Engineer: The target is a metalloendopeptidase from Clupeocephala, and the binder is a nanobody aimed at a site made mostly of loops.

The target sequence is MTFHLSASSELLMEGDLVVPRTRNALACWNNNCLWKKSSNGKVEVPYTVNSQFSSAAKRKIQNAMATFNRKTCVQFVARSTQRDYISIENRDGCFSSLGRTGGKQVVSLQKNGCVYHGIIQHELNHALGFYHEQTRSDRDQYVKINWNYINPRMTHNFKKQRTNNLNTPYDYSSVMHYGRTAFTVQNGRETITPIPNRRVKIGQRQGLSTTDILRINKLYGC

The starting nanobody is EVQLVESGGGVVQPGGSLRLSCAASGFTISFYSLEWYRQAAGIERELIASIKLSGRRAYVDSVKGRFTISRDNSENTMYLQMNSLRAEDTGLYYCTANPPFGADFGEFGINYWGQGTLVTVSS

How should I read the comparisons?

Analyst: All structures and binding outcomes here are a model's predictions, not laboratory measurements. Each mutant is built on the best design so far and compared with it. Residues are numbered sequentially along each chain, not by an antibody scheme.

Engineer: What does F31G do, in the nanobody's CDR1?

Analyst: The modelled interaction stays about the same, so the starting design stands. F31 rests against target N112, which glycine only grazes. The pose shifts, and binder F101 gains a backbone hydrogen bond to target C94 while some other contacts go. The ring at 31 appears dispensable.

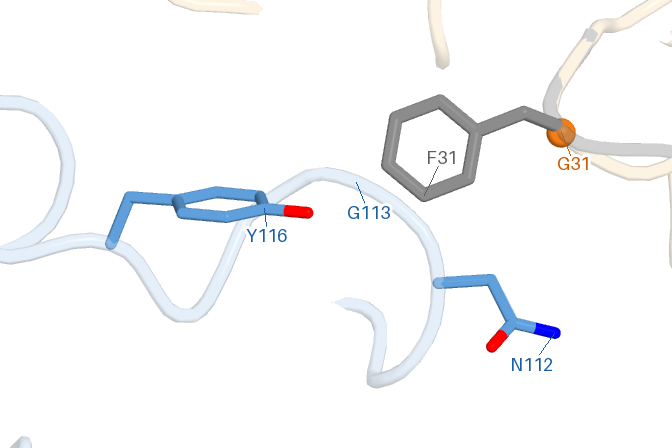
F31G is shown with the old side chain in gray, the new residue in orange, and target N112, G113 and Y116 in blue. Dashes in these pictures mark polar contacts in a single prediction; the discussion ignores those that don't recur across predictions.

Engineer: And D104Y, in CDR3?

Analyst: The calculation has no real preference, and D104 stays. The aspartate hydrogen-bonds to target H122 and R205 but lies near the like charges of target D16 and E123. Tyrosine instead leans on target F183 in a shifted pose. Relief from repulsion may be offset by the lost bonds.

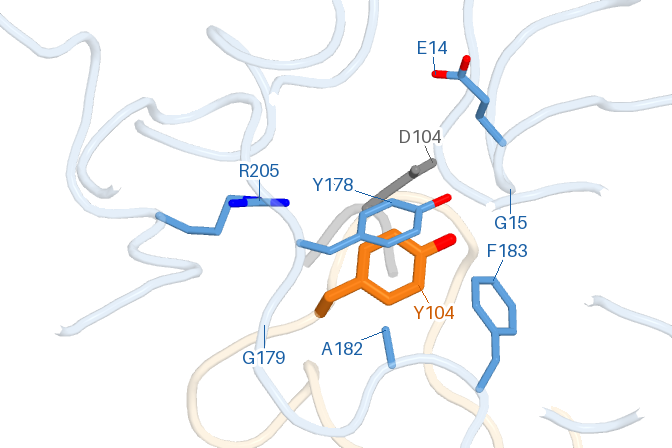
D104Y is shown near target Y178, F183 and R205, with the old binder laid onto the new pose.

Engineer: How about F101H, in the same loop?

Analyst: It is favored by the calculation and becomes the best design so far. Phenylalanine touches target C94 and F95, while histidine keeps only C94. As the pose shifts, binder F108 settles against target Y116 and I119, binder L53 reaches target N112, and binder D104 is no longer close to target E123. The benefit may come from this rearrangement more than from histidine's own contact.

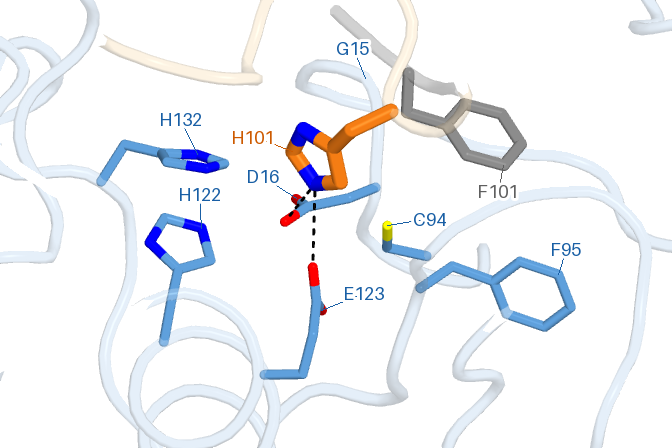
F101H is shown with target C94, F95, H122 and E123.

Engineer: What happens with H101K and F108T together, both in CDR3?

Analyst: The modelled interaction gets far weaker, and neither is kept. The pose moves, and lysine makes a backbone hydrogen bond to target C94 in place of histidine's packing. Threonine loses the ring's hold on target Y116 and I119. Uncovering that hydrophobic patch is a plausible cost, but the two mutations cannot be judged separately.

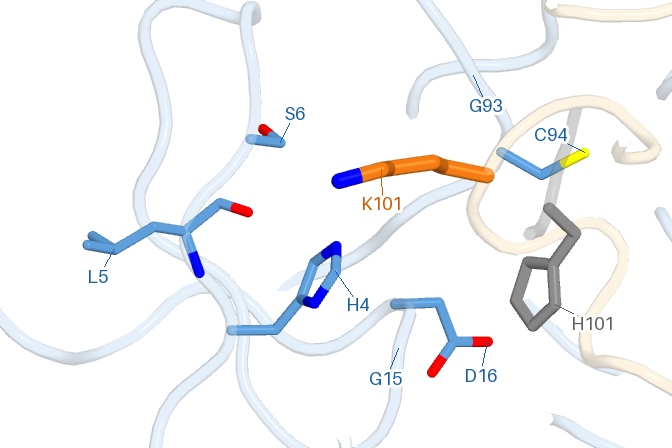
H101K is shown with target G15, D16, G93 and C94.

Engineer: And the CDR3 pair P100D and A103M?

Analyst: This mutant is far less likely to bind, by the model, and is dropped. Beforehand, P100 sits against target G113 and A103 against target F183. Afterward, the model cannot place the nanobody reliably, so there are no new contacts to interpret. Trading a rigid proline for a charge could hurt, as could crowding alanine's space.

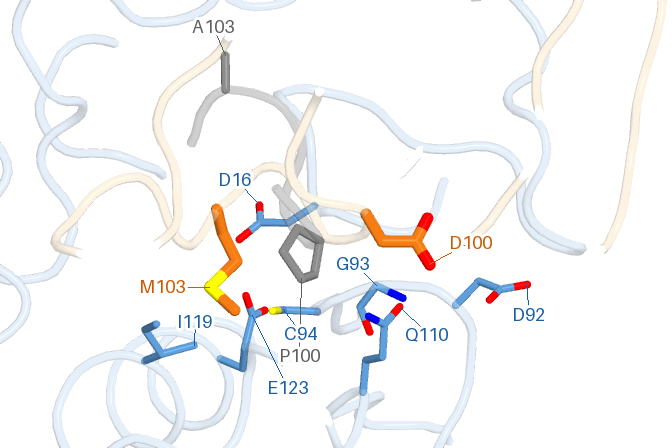
P100D and A103M are laid onto the earlier design's pose, near target G93, C94, Q110 and I119.

Engineer: In CDR2, what does R56D do?

Analyst: The calculation disfavors it, so R56 remains. Arginine forms a salt bridge with target D92, whereas aspartate finds no lasting partner. Binder L53 also loses target N112, and binder F108 loses target Y116 and I119. A negative charge probably suits this acidic neighbor poorly.

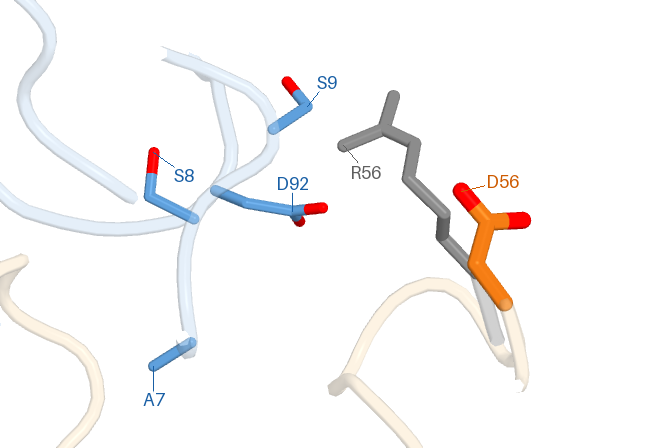
R56D is shown with target A7, S8, S9 and D92.

Engineer: What about R56N at the same position?

Analyst: Predicted binding is essentially unchanged, and arginine is retained. Asparagine replaces the salt bridge with a hydrogen bond to target D92, and binder F108 picks up target R205. Taken with the aspartate mutant, this suggests that position 56 needs a hydrogen-bond donor for D92 more than a positive charge.

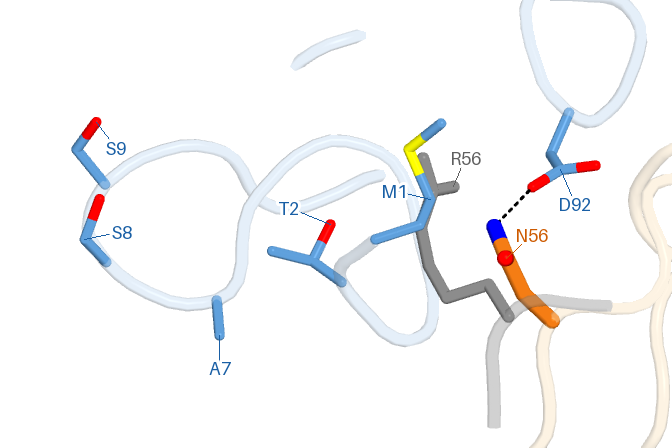
R56N is shown near target A7, S8, S9 and D92.

Engineer: Back in CDR3, how does N111E fare?

Analyst: It is strongly disfavored by the calculation and is set aside. N111 hydrogen-bonds to the backbone of target T184, and with glutamate no trustworthy pose emerges. Glutamate is longer, charged and unable to donate a hydrogen bond as an amide does, any of which could spoil a close fit to backbone.

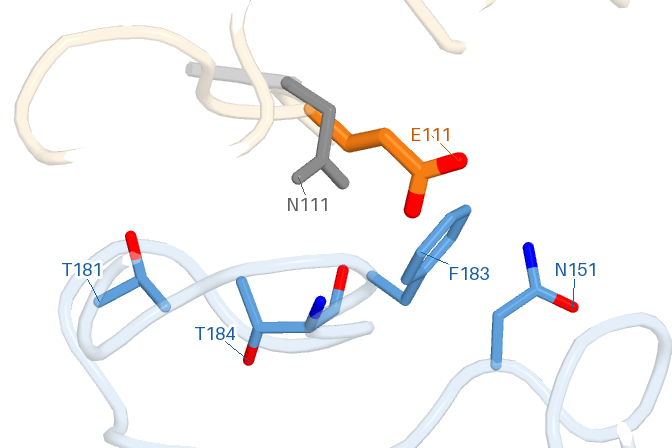
N111E is shown with target N151, T181, F183 and T184.

Engineer: What about F31G in CDR1 combined with I110T in CDR3?

Analyst: The modelled interaction gets stronger, and both mutations enter the best design so far. G31 gives up the ring's contact with target N112 and hydrogen-bonds through its backbone to target Q110. T110 hydrogen-bonds to target T181, which isoleucine only brushes. Binder F108 gains target R205, while binder E44 leaves target P152. F31G alone makes little difference in the starting design, which hints at a role for threonine's hydroxyl, but the background differs and I110T is never isolated.

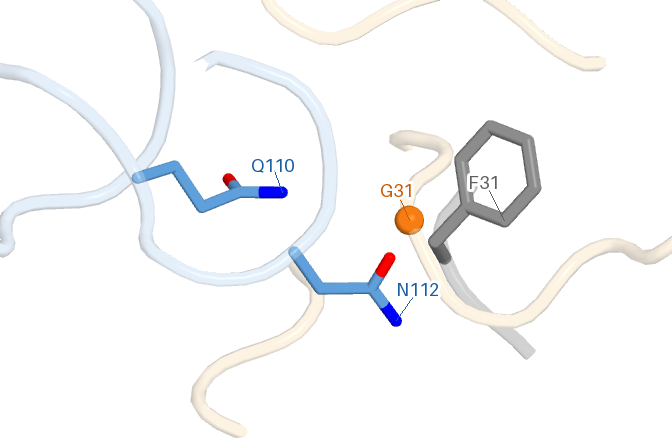
F31G is shown with target Q110 and N112.

Engineer: And L53S, in CDR2?

Analyst: By the model, this mutant is more likely to bind, and it becomes the best design so far. Leucine lies against target Q110 and N112, whereas serine makes only glancing contact with target D92 and Q110. The contacts do not explain the gain, though a small polar residue may suit these polar surroundings better.

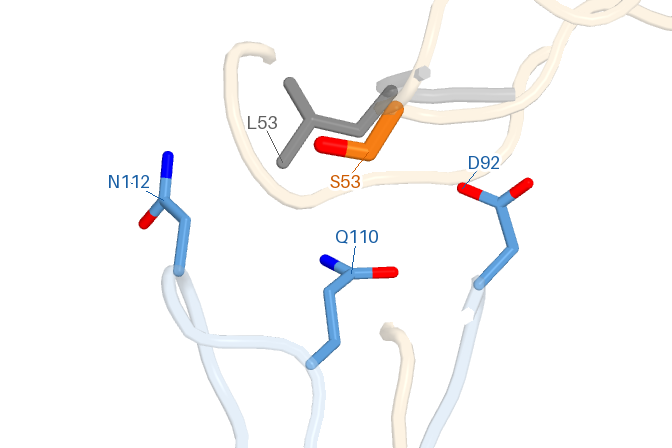
L53S is shown with target D92, Q110 and N112.

Engineer: What does Y59W do, further along CDR2?

Analyst: It leaves the modelled interaction about level and is not carried forward. Tyrosine has no stable target contact, while tryptophan pairs its backbone with that of target H4 and touches target S6. Other binder residues also engage the target's N-terminal stretch, although binder A58 loses target A7. Added contacts at a possibly flexible chain end need not help.

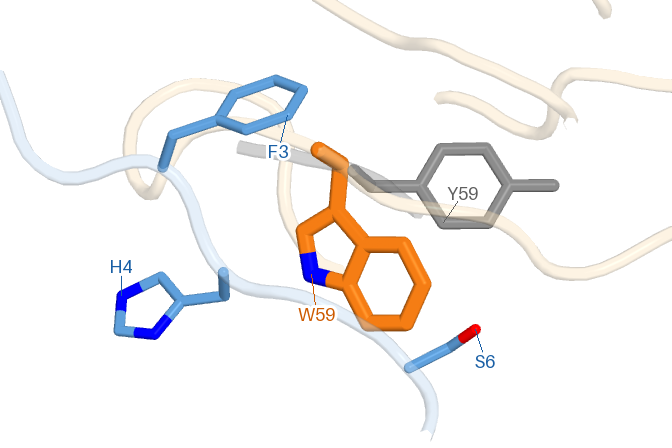
Y59W is shown with target F3, H4 and S6.

Engineer: How about E107T, in CDR3?

Analyst: The calculation treats the two about equally, so E107 stays. Glutamate hydrogen-bonds to target Q206, which the shorter threonine scarcely reaches, and binder A58 again loses target A7. That hydrogen bond seems to contribute little.

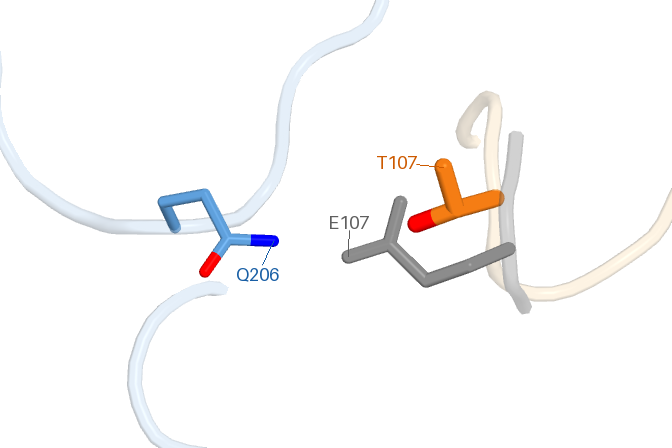
E107T is shown with target Q206.

Engineer: And S54N, in CDR2?

Analyst: The modelled interaction becomes much weaker, and serine is kept. S54 hydrogen-bonds to target D92 through both backbone and side chain, while asparagine holds no consistent contact. Binder K52 gains a salt bridge to D92, but binder R56 loses its own, and binder P100 loses its backbone bond to target C94. The compact hydroxyl probably organizes this region in a way the larger amide cannot.

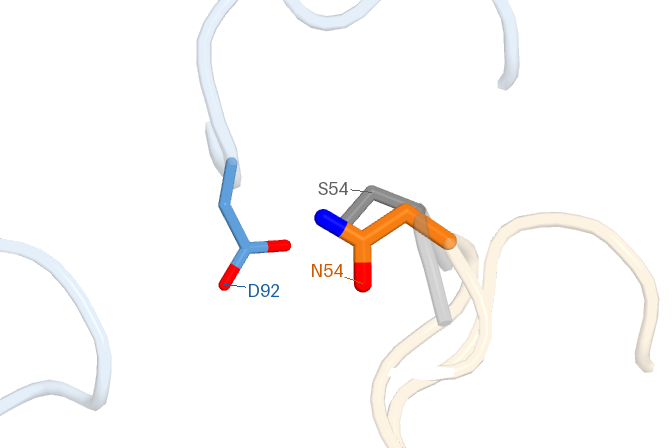
S54N is shown with target D92.

Engineer: What if CDR2 takes S53L and S54R together?

Analyst: The pair is disfavored by the calculation, so both serines remain. Leucine regains contact with target Q110. R54 hydrogen-bonds to target N90 and replaces serine's bonds to target D92 with a salt bridge, while binder R56 loses its bridge. The arginines may compete for D92, but S53L also reverses a favored mutation, so R54 cannot take the blame alone.

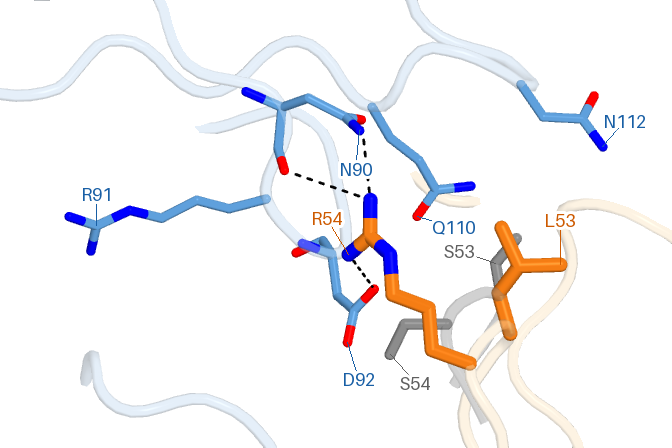
S53L and S54R are shown with target N90, D92, Q110 and N112.

Engineer: In CDR1, what does S30I do?

Analyst: The mutant is about as likely to bind, by the model, and S30 is retained. A hydrogen bond to target N112 gives way to packing against the same residue, apparently an even trade.

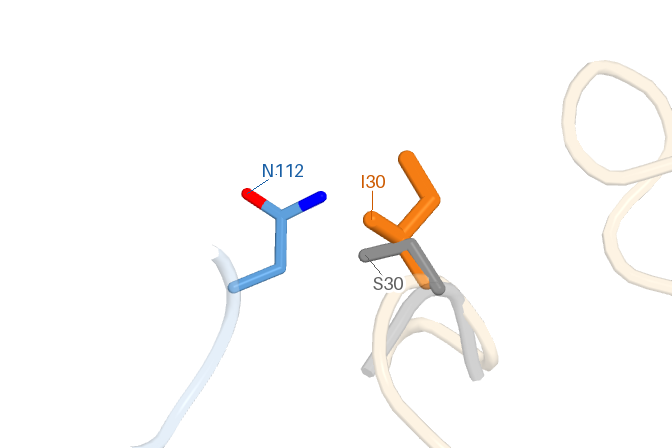
S30I is shown with target N112.

Engineer: And K52N, in CDR2?

Analyst: The modelled interaction gets weaker, so lysine stays. K52 lies against target D92, which asparagine hardly meets. Binder S54 loses its backbone bond to D92, although binder S53 and T110 gain hydrogen bonds to target Q110 and T181, respectively. Lysine's reach and charge probably help seat the loop beside the aspartate.

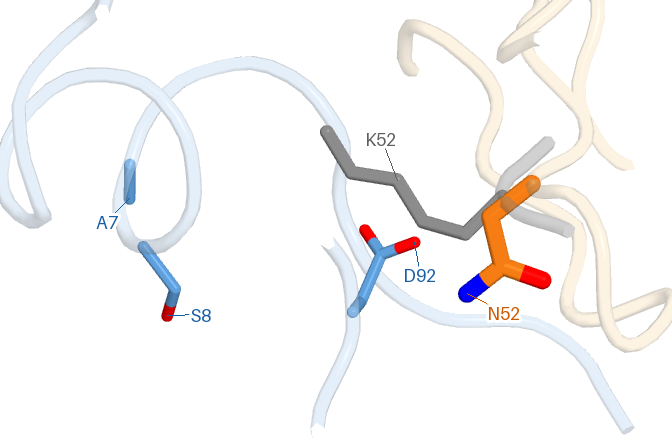
K52N is shown with target A7, S8 and D92.

Engineer: Which design comes out best overall?

Analyst: It is the one carrying F31G, L53S, F101H and I110T. The calculation strongly favors it over the start, and its interface is predicted with confidence.

Its sequence is EVQLVESGGGVVQPGGSLRLSCAASGFTISGYSLEWYRQAAGIERELIASIKSSGRRAYVDSVKGRFTISRDNSENTMYLQMNSLRAEDTGLYYCTANPPHGADFGEFGTNYWGQGTLVTVSS

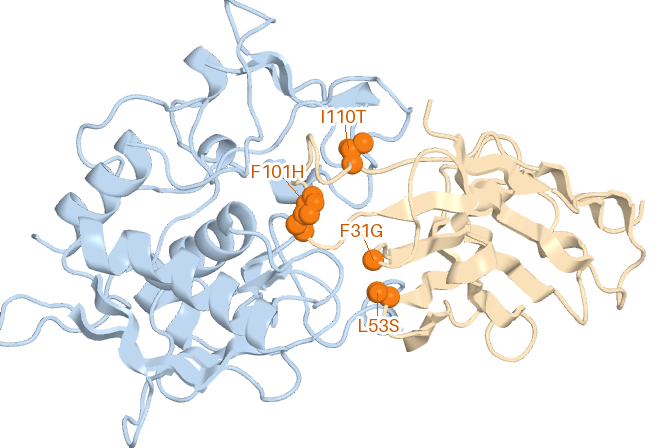
The whole final complex is shown with the target in pale blue, the binder in pale orange, and side chains that differ from the start as orange spheres.

Engineer: So what does this target want from a binder?

Analyst: The predictions favor a CDR2 built around target D92, with lysine at 52, serine at 54, and a donor such as arginine or asparagine at 56. Serine is preferred to leucine at 53.

In CDR3, they favor histidine over phenylalanine at 101, beside target C94, and asparagine at 111, against the backbone around target F183 and T184. Other preferences rest on paired mutations and are less certain: proline at 100, alanine at 103, an aromatic ring at 108 over target Y116 and I119, and threonine at 110 together with glycine at 31. Framework Y37 and W113 also hydrogen-bond to the target, though no mutant probes them. Positions 30, 59, 104 and 107 tolerate the substitutions tried.

The predictions argue against acidic residues at 56 or 111, asparagine at 52 or 54, and the pairs H101K with F108T, P100D with A103M, and S53L with S54R. They appear to reward side chains that preserve the polar network around target D92 and the fit of CDR3, more than those that simply add contacts.